Reading an antibody interface with a YcfA family protein

The starting design is an antibody Fv that sits across the strands and loops of a bacterial YcfA family protein and reaches onto a helix. All structures and binding effects here are computed predictions, not measurements.

Target sequence: MNWPSVKARQVLAALFRLGWVEIRQCGSHKTLARTGWPNYIWAFSDGDELGRKMLSRIAKHTGLTPEDL

Starting design: VH: EVQLVQSGAEVKKPGASVKVSCKASGYTFTNNLIHWVRQAPGQGLEWIGGIVTDVGVAKYRQKFQGRVTMTADTSTSTVYMELSSLRSEDTAVYYCARYPPGYGYYYNDYGMDVWGQGTLVTVSS VL: DVQVTQSPSSLSASVGDRVTITCRSSQSLLYKEGINSLSWYLHKPGKAPQLLIYEASNRQSGVPDRFSGSGSGTDFTLTISSLQPEDFATYYCMQSLEEPYTFGQGTKVEIK

Folding the sequences together gives this model.
């Protein structure tokens, strides 16, 4: 898979478009929920640059694909 | 069976560092929180911080900020806590504990459901 | 920071006694009219802490039904309906509504 390098806020926006919703924010992290998935803990700052390795890890637990970015 | 197994006891001098390991087994290590809690002699339990094991982002109690580093190694399902610039008041038993995620749109808080056996760190001159 | 305070700090009891421990929070632990972010732990010297109750009133799997939790908002209670020999330990409440997570000072339950 060919992942671009993108800002964390762009990835979070893509997760929302996929049907993830924020159900809680505690300090510096968010709990995200989506039907059919365990909750996912989002701890990135909006300006963080996320590369291939990190995007692949996020994808495993969220269903994100490169086409969603 | 879900288990957290910690490294053995350490004796350190003031100013040194200690790195305690916590190896997880019996569950999906990634997308979980591991927290660290300590108990000094004659004292109660004190939360140190926690780490999201998938992406390795950690948060620390303010008093430890700058002295503590938590890391996760997904290939070995192991979390590490390193505490530097040790002082005698850092003498304590250090525990790792799993804080599992919820499921569904209703927020759940399951607490620290599985604990490591503890690691005694003794800091003496 | 959210503070939690336990009462009593210690107590002496006999096997078979009903034991009640209270935990009071400096602010409500009820998250959005949903769950209370309050848990109870049992701790014996030389052993790992053990989760007893989560969300104020839900018993963890494997915990005997003589343990129960109640309360909401700022006032919480752990009850042991009939104390057993293995229940002599120190008990802690913990709030997890917001960081830093904070524990009560502990309640030591000793054999009379």
């Amino acid at each position: 898979m060919n992942w671009p390098s993108v800002k964390a806020r762009q990835v979070l926006a893509a997760l929302f478009r996929l049907g993830w919703v924020e159900i809680r924010q505690c300090g510096s992290h968010k709990t995200l929920a989506r039907t059919g998935w365990p909750n996912y803990i989002w701890a990135f700052s909006d300006g963080d640059e996320l590369g291939r390795k990190m995007l692949s890890r996020i994808a495993k637990h969220t269903g994100l694909t490169p086409e969603d970015l | 069976e879900v288990q957290l197994v910690q490294s053995g006891a350490e004796v350190k001098k003031p100013g040194a560092s200690v790195k305690v390991s916590c190896k997880a087994s019996g569950y999906t290590f990634t997308n979980n929180l591991i927290h660290w809690v300590r108990q000094a002699p004659g004292q109660g339990l004190e939360w140190i911080g926690g780490i999201v094991t998938d992406v390795g982002v950690a948060k620390y109690r303010q008093k430890f900020q700058g002295r503590v580093t938590m890391t996760a190694d997904t290939s070995t399902s192991t979390v590490y806590m390193e505490l530097s610039s040790l002082r005698s008041e850092d003498t304590a038993v250090y525990y790792c504990a799993r804080y599992p995620p919820g499921y569904g749109y209703y927020y759940n808080d399951y607490g620290m459901d599985v604990w490591g056996q503890g690691t005694l760190v003794t800091v003496s001159s | 920071d959210v503070q939690v305070t336990q009462s009593p700090s210690s107590l002496s009891a006999s096997v078979g006694d009903r034991v009640t421990i209270t935990c009071r929070s400096s602010q409500s632990l009820l998250y959005k009219e949903g769950i209370n972010s309050l848990s109870w732990y049992l701790h014996k010297p030389g052993k790992a802490p053990q989760l007893l109750i989560y969300e104020a009133s839900n018993r963890q799997s494997g915990v005997p039904d003589r343990f129960s939790g109640s309360g909401s908002g700022t006032d919480f209670t752990l009850t042991i309906s009939s104390l057993q020999p293995e229940d002599f330990a120190t008990y802690y409440c913990m709030q997890s509504l917001e960081e830093p997570y904070t524990f009560g000072q502990g309640t030591k339950v000793e054999i009379k």

Numbering is sequential along each chain. Binder residues carry VH or VL, and all others are the target's. VH T30, N31 and V55 lie toward the helix, near H61 and M54, while VH L33 and V52 cover I41. CDR-H3 runs past P38 and N39, and VH Y107 and VL Y31 meet at R24. This is our first working design.

Round 1 changes V to L at VH position 55 and Y to V at VH position 103. The variant's predicted grip on the target loosens. Leucine keeps F44 but, despite its extra carbon, loses M54. The tyrosine lies along G36, W37 and P38, whereas its replacement only grazes N39. Both sites lose packing, and either could be responsible.

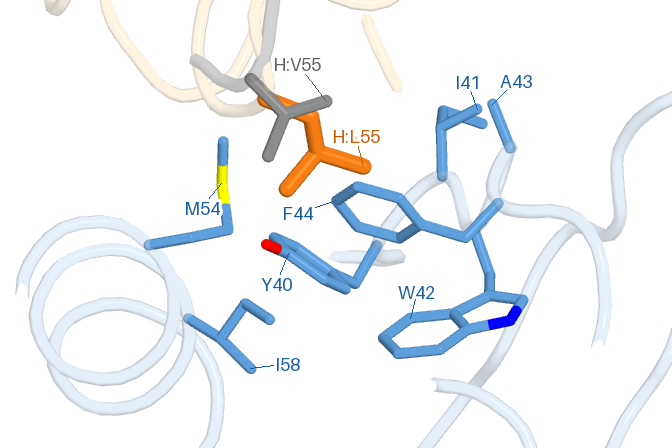
V to L at VH position 55 near target F44 and M54, with the old side chain gray, the new one orange and target residues blue. Here and below, any dashes link polar atoms that lie close in one sampled model; the text follows the consensus of the predictions, so the two can differ.

Round 2 evaluates D to L at VH position 54 with D to Y at VH position 109, and the predicted effect is unfavorable. Both aspartates make only glancing contact, while leucine rests against Y40 and R57 and tyrosine against R24. The added packing may not repay the removal of negative charges beside arginines.

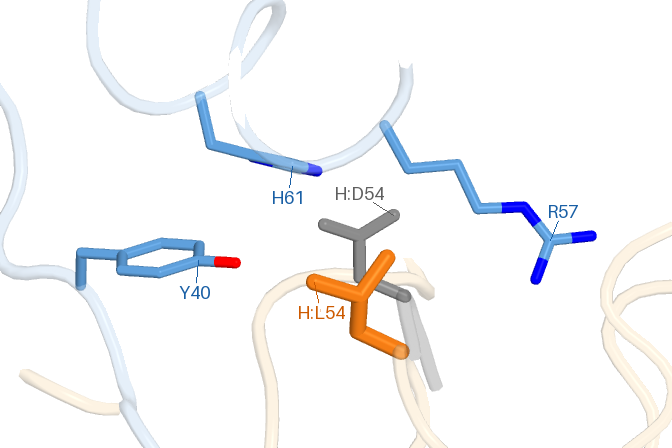
D to L at VH position 54, with target Y40, R57 and H61.

Round 3 pairs N to F at VH position 31 with Y to K at VL position 31. Summed up briefly, the prediction is far worse. The asparagine and tyrosine hydrogen-bond to the backbones of N39 and I23, respectively. The variant cannot be placed reliably, so its contacts are unknown. Phenylalanine's side chain cannot make such a bond, however, and lysine may be repelled by R24.

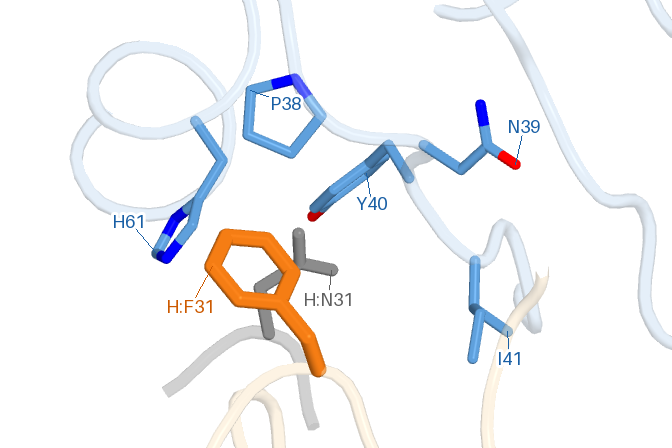
N to F at VH position 31, with target N39, Y40 and H61.

Round 4 brings V to N at VH position 57 and E to M at VL position 99. The verdict is reduced predicted binding. Asparagine stays against A43 and adds a hydrogen bond to its backbone. Glutamate brushes C26 and H29, methionine only C26, and VH K59 leaves S28. A new hydrogen bond does not guarantee a net gain.

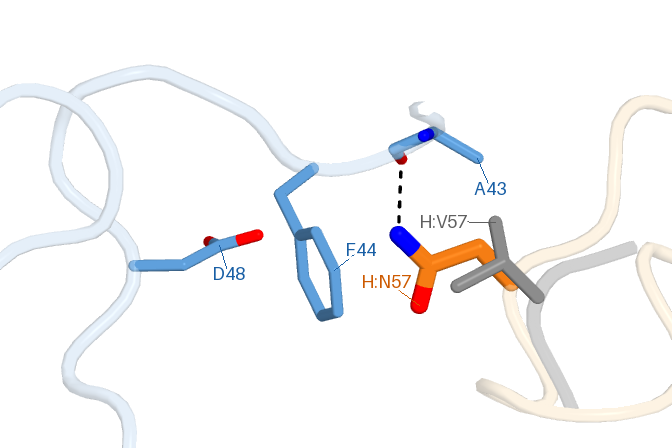
V to N at VH position 57, with target A43, F44 and D48.

Round 5 changes T to D at VH position 30 and Y to D at VH position 107. The modelled grip tightens greatly, and this becomes the working design. VH position 30 trades a hydrogen bond to H61 for a salt bridge with K60, which VH D54 now also reaches. VH D107 gives up the tyrosine's hold on I23 and R24 and finds no stable partner. Better charge pairing at the helix is a plausible cause, though neither substitution is tested alone.

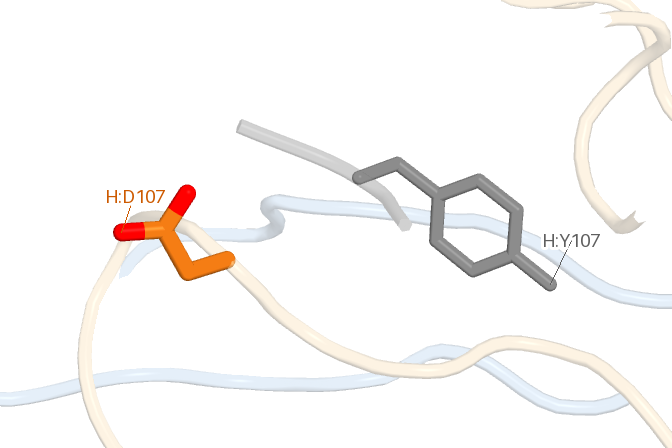
Y to D at VH position 107, with the old binder laid onto the new pose and no target residue close enough to draw.

Round 6 evaluates V to E at VH position 52 with G to Y at VH position 104, and the computed call is strongly unfavorable. Valine nestles among H29, I41 and A43, and the glycine backbone bonds to N39. No dependable pose emerges for the variant. Burying a charge could be costly, as could crowding the loop with a ring.

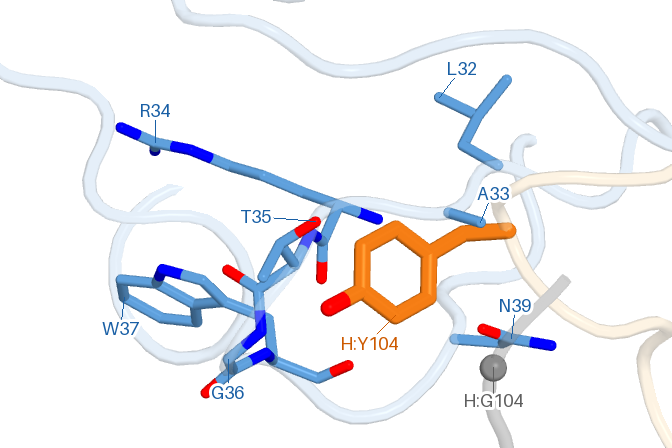
G to Y at VH position 104, with the variant laid onto the earlier design's pose near target T35, W37 and N39.

Round 7 makes V to A at VH position 52 and Y to G at VL position 31. In short, the prediction is much worse. Alanine retains only a faint touch on A43. Glycine forfeits the tyrosine's hydrogen bonds to E22 and the Q25 backbone, along with its packing against R24 and Q25. VH D54 also loses K60 and H61, suggesting that the disturbance spreads across the interface.

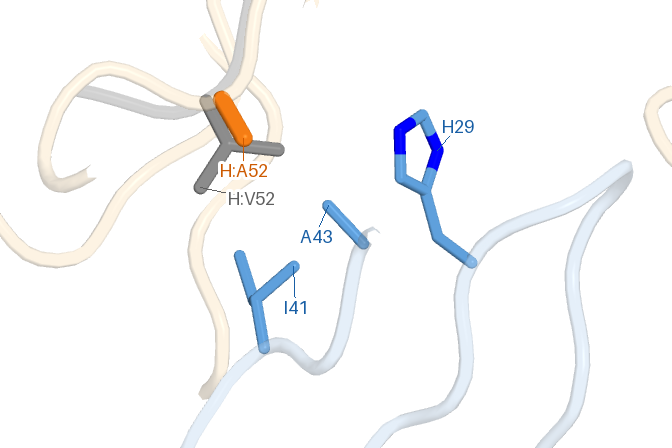
V to A at VH position 52, with target H29, I41 and A43.

Round 8 combines L to T at VH position 33 with Y to I at VH position 103. The verdict is sharply reduced predicted binding. VH position 33 shifts from H29 to I41, while isoleucine abandons W37 and P38 and merely skims N39. The VH D54 bridge to K60 also goes. As in round 1, a branched side chain seems a poor substitute for a flat ring on this loop.

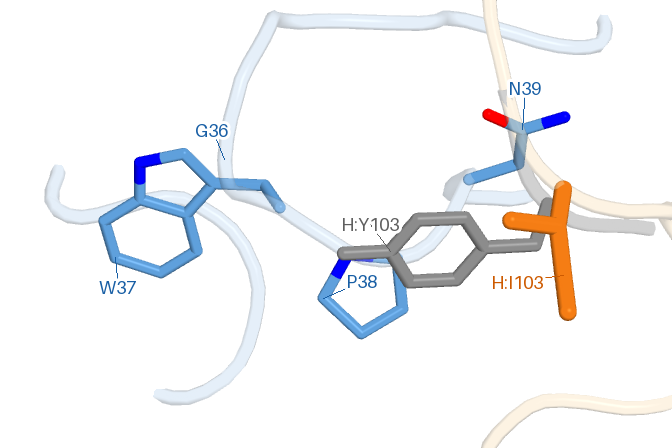
Y to I at VH position 103, with target W37, P38 and N39.

Round 9 changes Y to T at VL position 31 and E to F at VL position 98. The predicted grip loosens. Threonine has a hydroxyl but keeps none of the tyrosine's contacts with E22, R24 and Q25, probably for lack of reach. The glutamate only grazes G27, and phenylalanine finds nothing lasting to rest on.

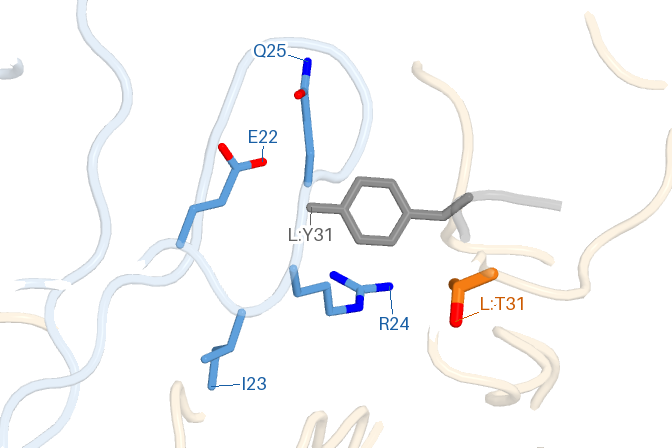
Y to T at VL position 31, with target E22, R24 and Q25.

Round 10 evaluates Y to H at VH position 110 with E to Y at VL position 55, and the computed call is unfavorable. The original residues both hold R24, tyrosine by packing and glutamate by a salt bridge. Neither replacement engages the target steadily. Arginine is well served by a ring and a nearby acid, so losing that arrangement likely matters.

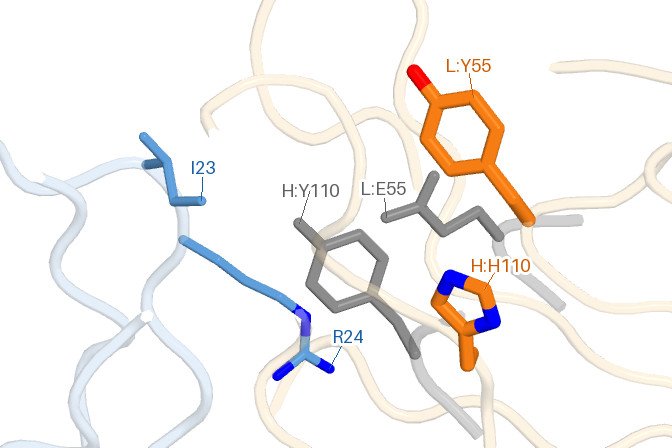
Y to H at VH position 110 and E to Y at VL position 55, with target I23 and R24.

Round 11 pairs P to N at VH position 101 with E to D at VL position 99. In a word, the prediction is better, and both substitutions enter the working design. Proline bonds to N39 through its own backbone; asparagine bonds to the backbone of N39 and preserves the packing there and on I41. Aspartate keeps glutamate's contacts with G27 and S28. VL gains contacts along I23 to Q25, which may outweigh the loss of the VH D30 salt bridge and of VL Y31's bond to Q25.

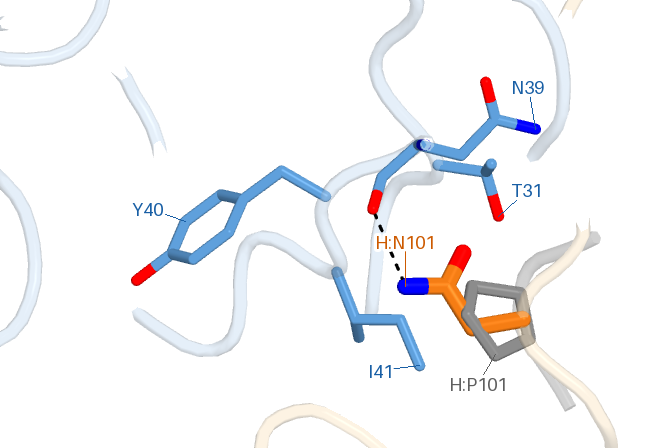
P to N at VH position 101, with target N39, Y40 and I41.

Round 12 brings D to S at VH position 30 and Y to K at VL position 101. The verdict is weaker predicted binding. VH position 30 makes only light contact before and after. The tyrosine lies against C26 and bonds to its backbone, whereas lysine hardly reaches it. VH V52 also slips off H29 and A43. A charged tip probably suits the fairly nonpolar cysteine poorly.

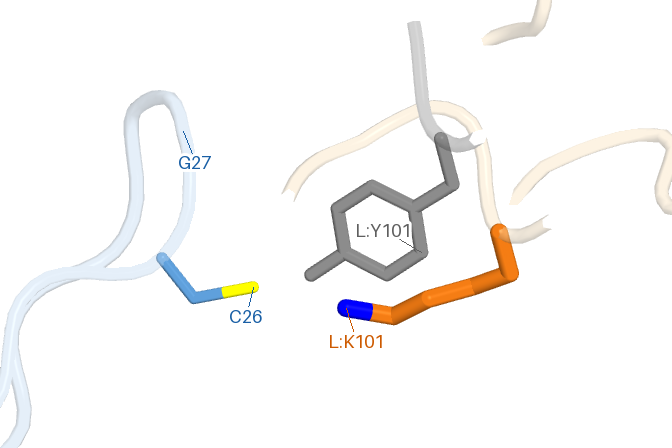
Y to K at VL position 101, with target C26 and G27.

Round 13 changes N to M at VH position 31 and L to S at VL position 97. The modelled grip slackens. Asparagine bonds to the backbones of N39 and I41 and leans on Y40; methionine instead rests on H61. Serine keeps the backbone link to G27 but not the one to Q25. The missing hydrogen bonds offer a reasonable explanation.

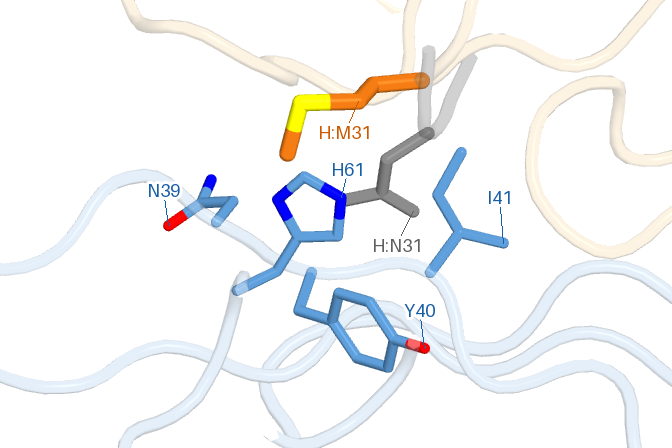
N to M at VH position 31, with target N39, Y40, I41 and H61.

Round 14 evaluates D to N at VH position 54 with Y to W at VH position 110, and the predicted effect is highly unfavorable. Asparagine still meets R57 and H61 but, being neutral, cannot keep the salt bridge with K60. Tryptophan loses the tyrosine's contact with R24. VH D30 picks up K60, apparently without making up the difference.

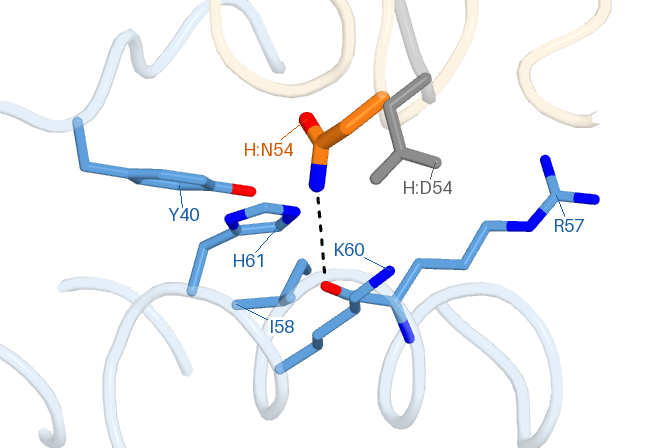
D to N at VH position 54, with target R57, K60 and H61.

Round 15 makes D to E at VH position 54 and Y to N at VH position 110. Put briefly, the prediction is far worse. Glutamate holds K60 and H61 but drops the packing against R57. Asparagine still touches R24, although VL I35 and VL E55 lose their packing there. Preserving charge is not enough in this pair, and side-chain shape may matter at either site.

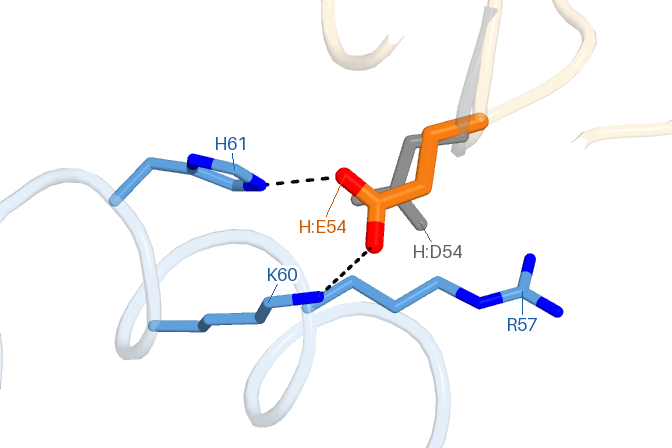
D to E at VH position 54, with target R57, K60 and H61.

Round 16 combines N to A at VH position 32 with Y to L at VL position 101. The verdict is improved predicted binding, and the working design takes both. Alanine sheds a marginal contact with I41, while its neighbors VH D30 and VH N31 gain contacts with H61 and I41, respectively. Leucine stays against C26 without the tyrosine's hydrogen bond. Nonpolar contact may suffice there, and CDR-H1 may settle more closely.

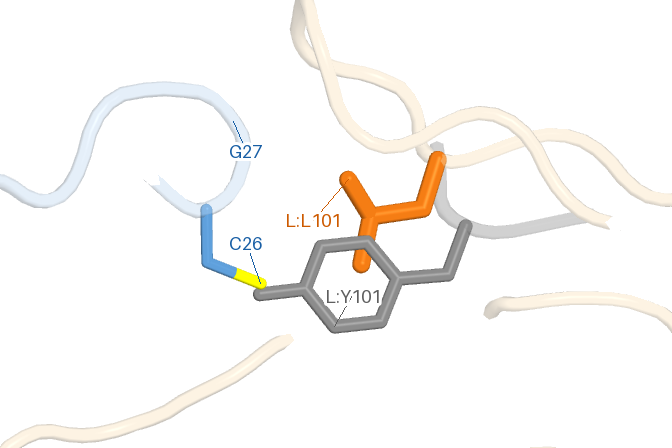
Y to L at VL position 101, with target C26 and G27.

Round 17 changes D to E at VH position 54 and L to W at VL position 101. The predicted grip loosens greatly. Glutamate reproduces the aspartate's contacts, and tryptophan keeps C26 and adds H29, so the direct contacts do not explain the result. VH V52 loses H29 and VH L33 loses I41, which could reflect crowding.

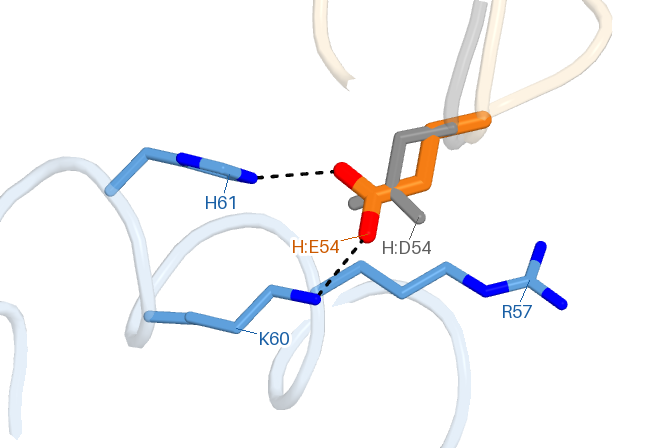
D to E at VH position 54, beside target R57, K60 and H61.

The best design overall comes from round 16 and is predicted to bind far better than the start. It carries VH D30, A32, N101 and D107, with VL D99 and L101.

Final design: VH: EVQLVQSGAEVKKPGASVKVSCKASGYTFDNALIHWVRQAPGQGLEWIGGIVTDVGVAKYRQKFQGRVTMTADTSTSTVYMELSSLRSEDTAVYYCARYPNGYGYYDNDYGMDVWGQGTLVTVSS VL: DVQVTQSPSSLSASVGDRVTITCRSSQSLLYKEGINSLSWYLHKPGKAPQLLIYEASNRQSGVPDRFSGSGSGTDFTLTISSLQPEDFATYYCMQSLEDPLTFGQGTKVEIK

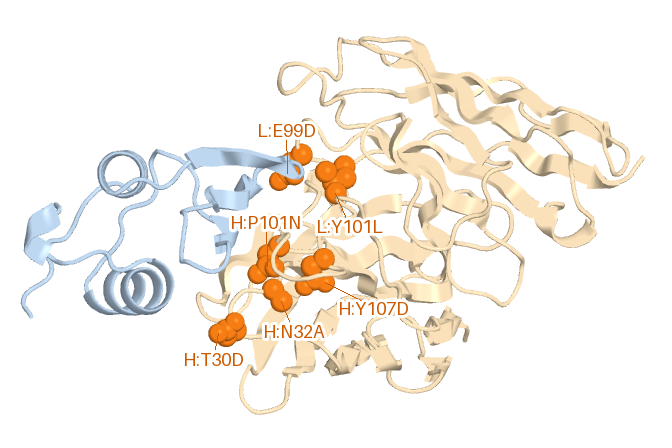
The final complex, with the target pale blue, the binder pale orange and side chains that differ from the start as orange spheres.

What does this target want? Since substitutions come in pairs, each preference is an inference. At the helix, the predictions favor aspartate at VH position 54, facing R57, K60 and H61; every variant with leucine, asparagine or glutamate there fares worse. Around R24 they favor the rings of VL Y31 and VH Y110 with the acid of VL E55, while a ring at VH position 107 is dispensable. Aspartates at VH positions 30 and 107 together give the largest predicted gain.

Between these charged sites, the predictions favor modest nonpolar side chains: VH L33 and V52 over H29 and I41, VH V55 against F44 and M54, and VL L101 on C26. They also favor asparagines at VH positions 31 and 101 along N39 to I41, the ring of VH Y103 on P38, and a short acid at VL position 99 beside S28. They argue against putting charge into the nonpolar patches, enlarging the side chains that fill them, or trimming the tyrosines that remain at the interface.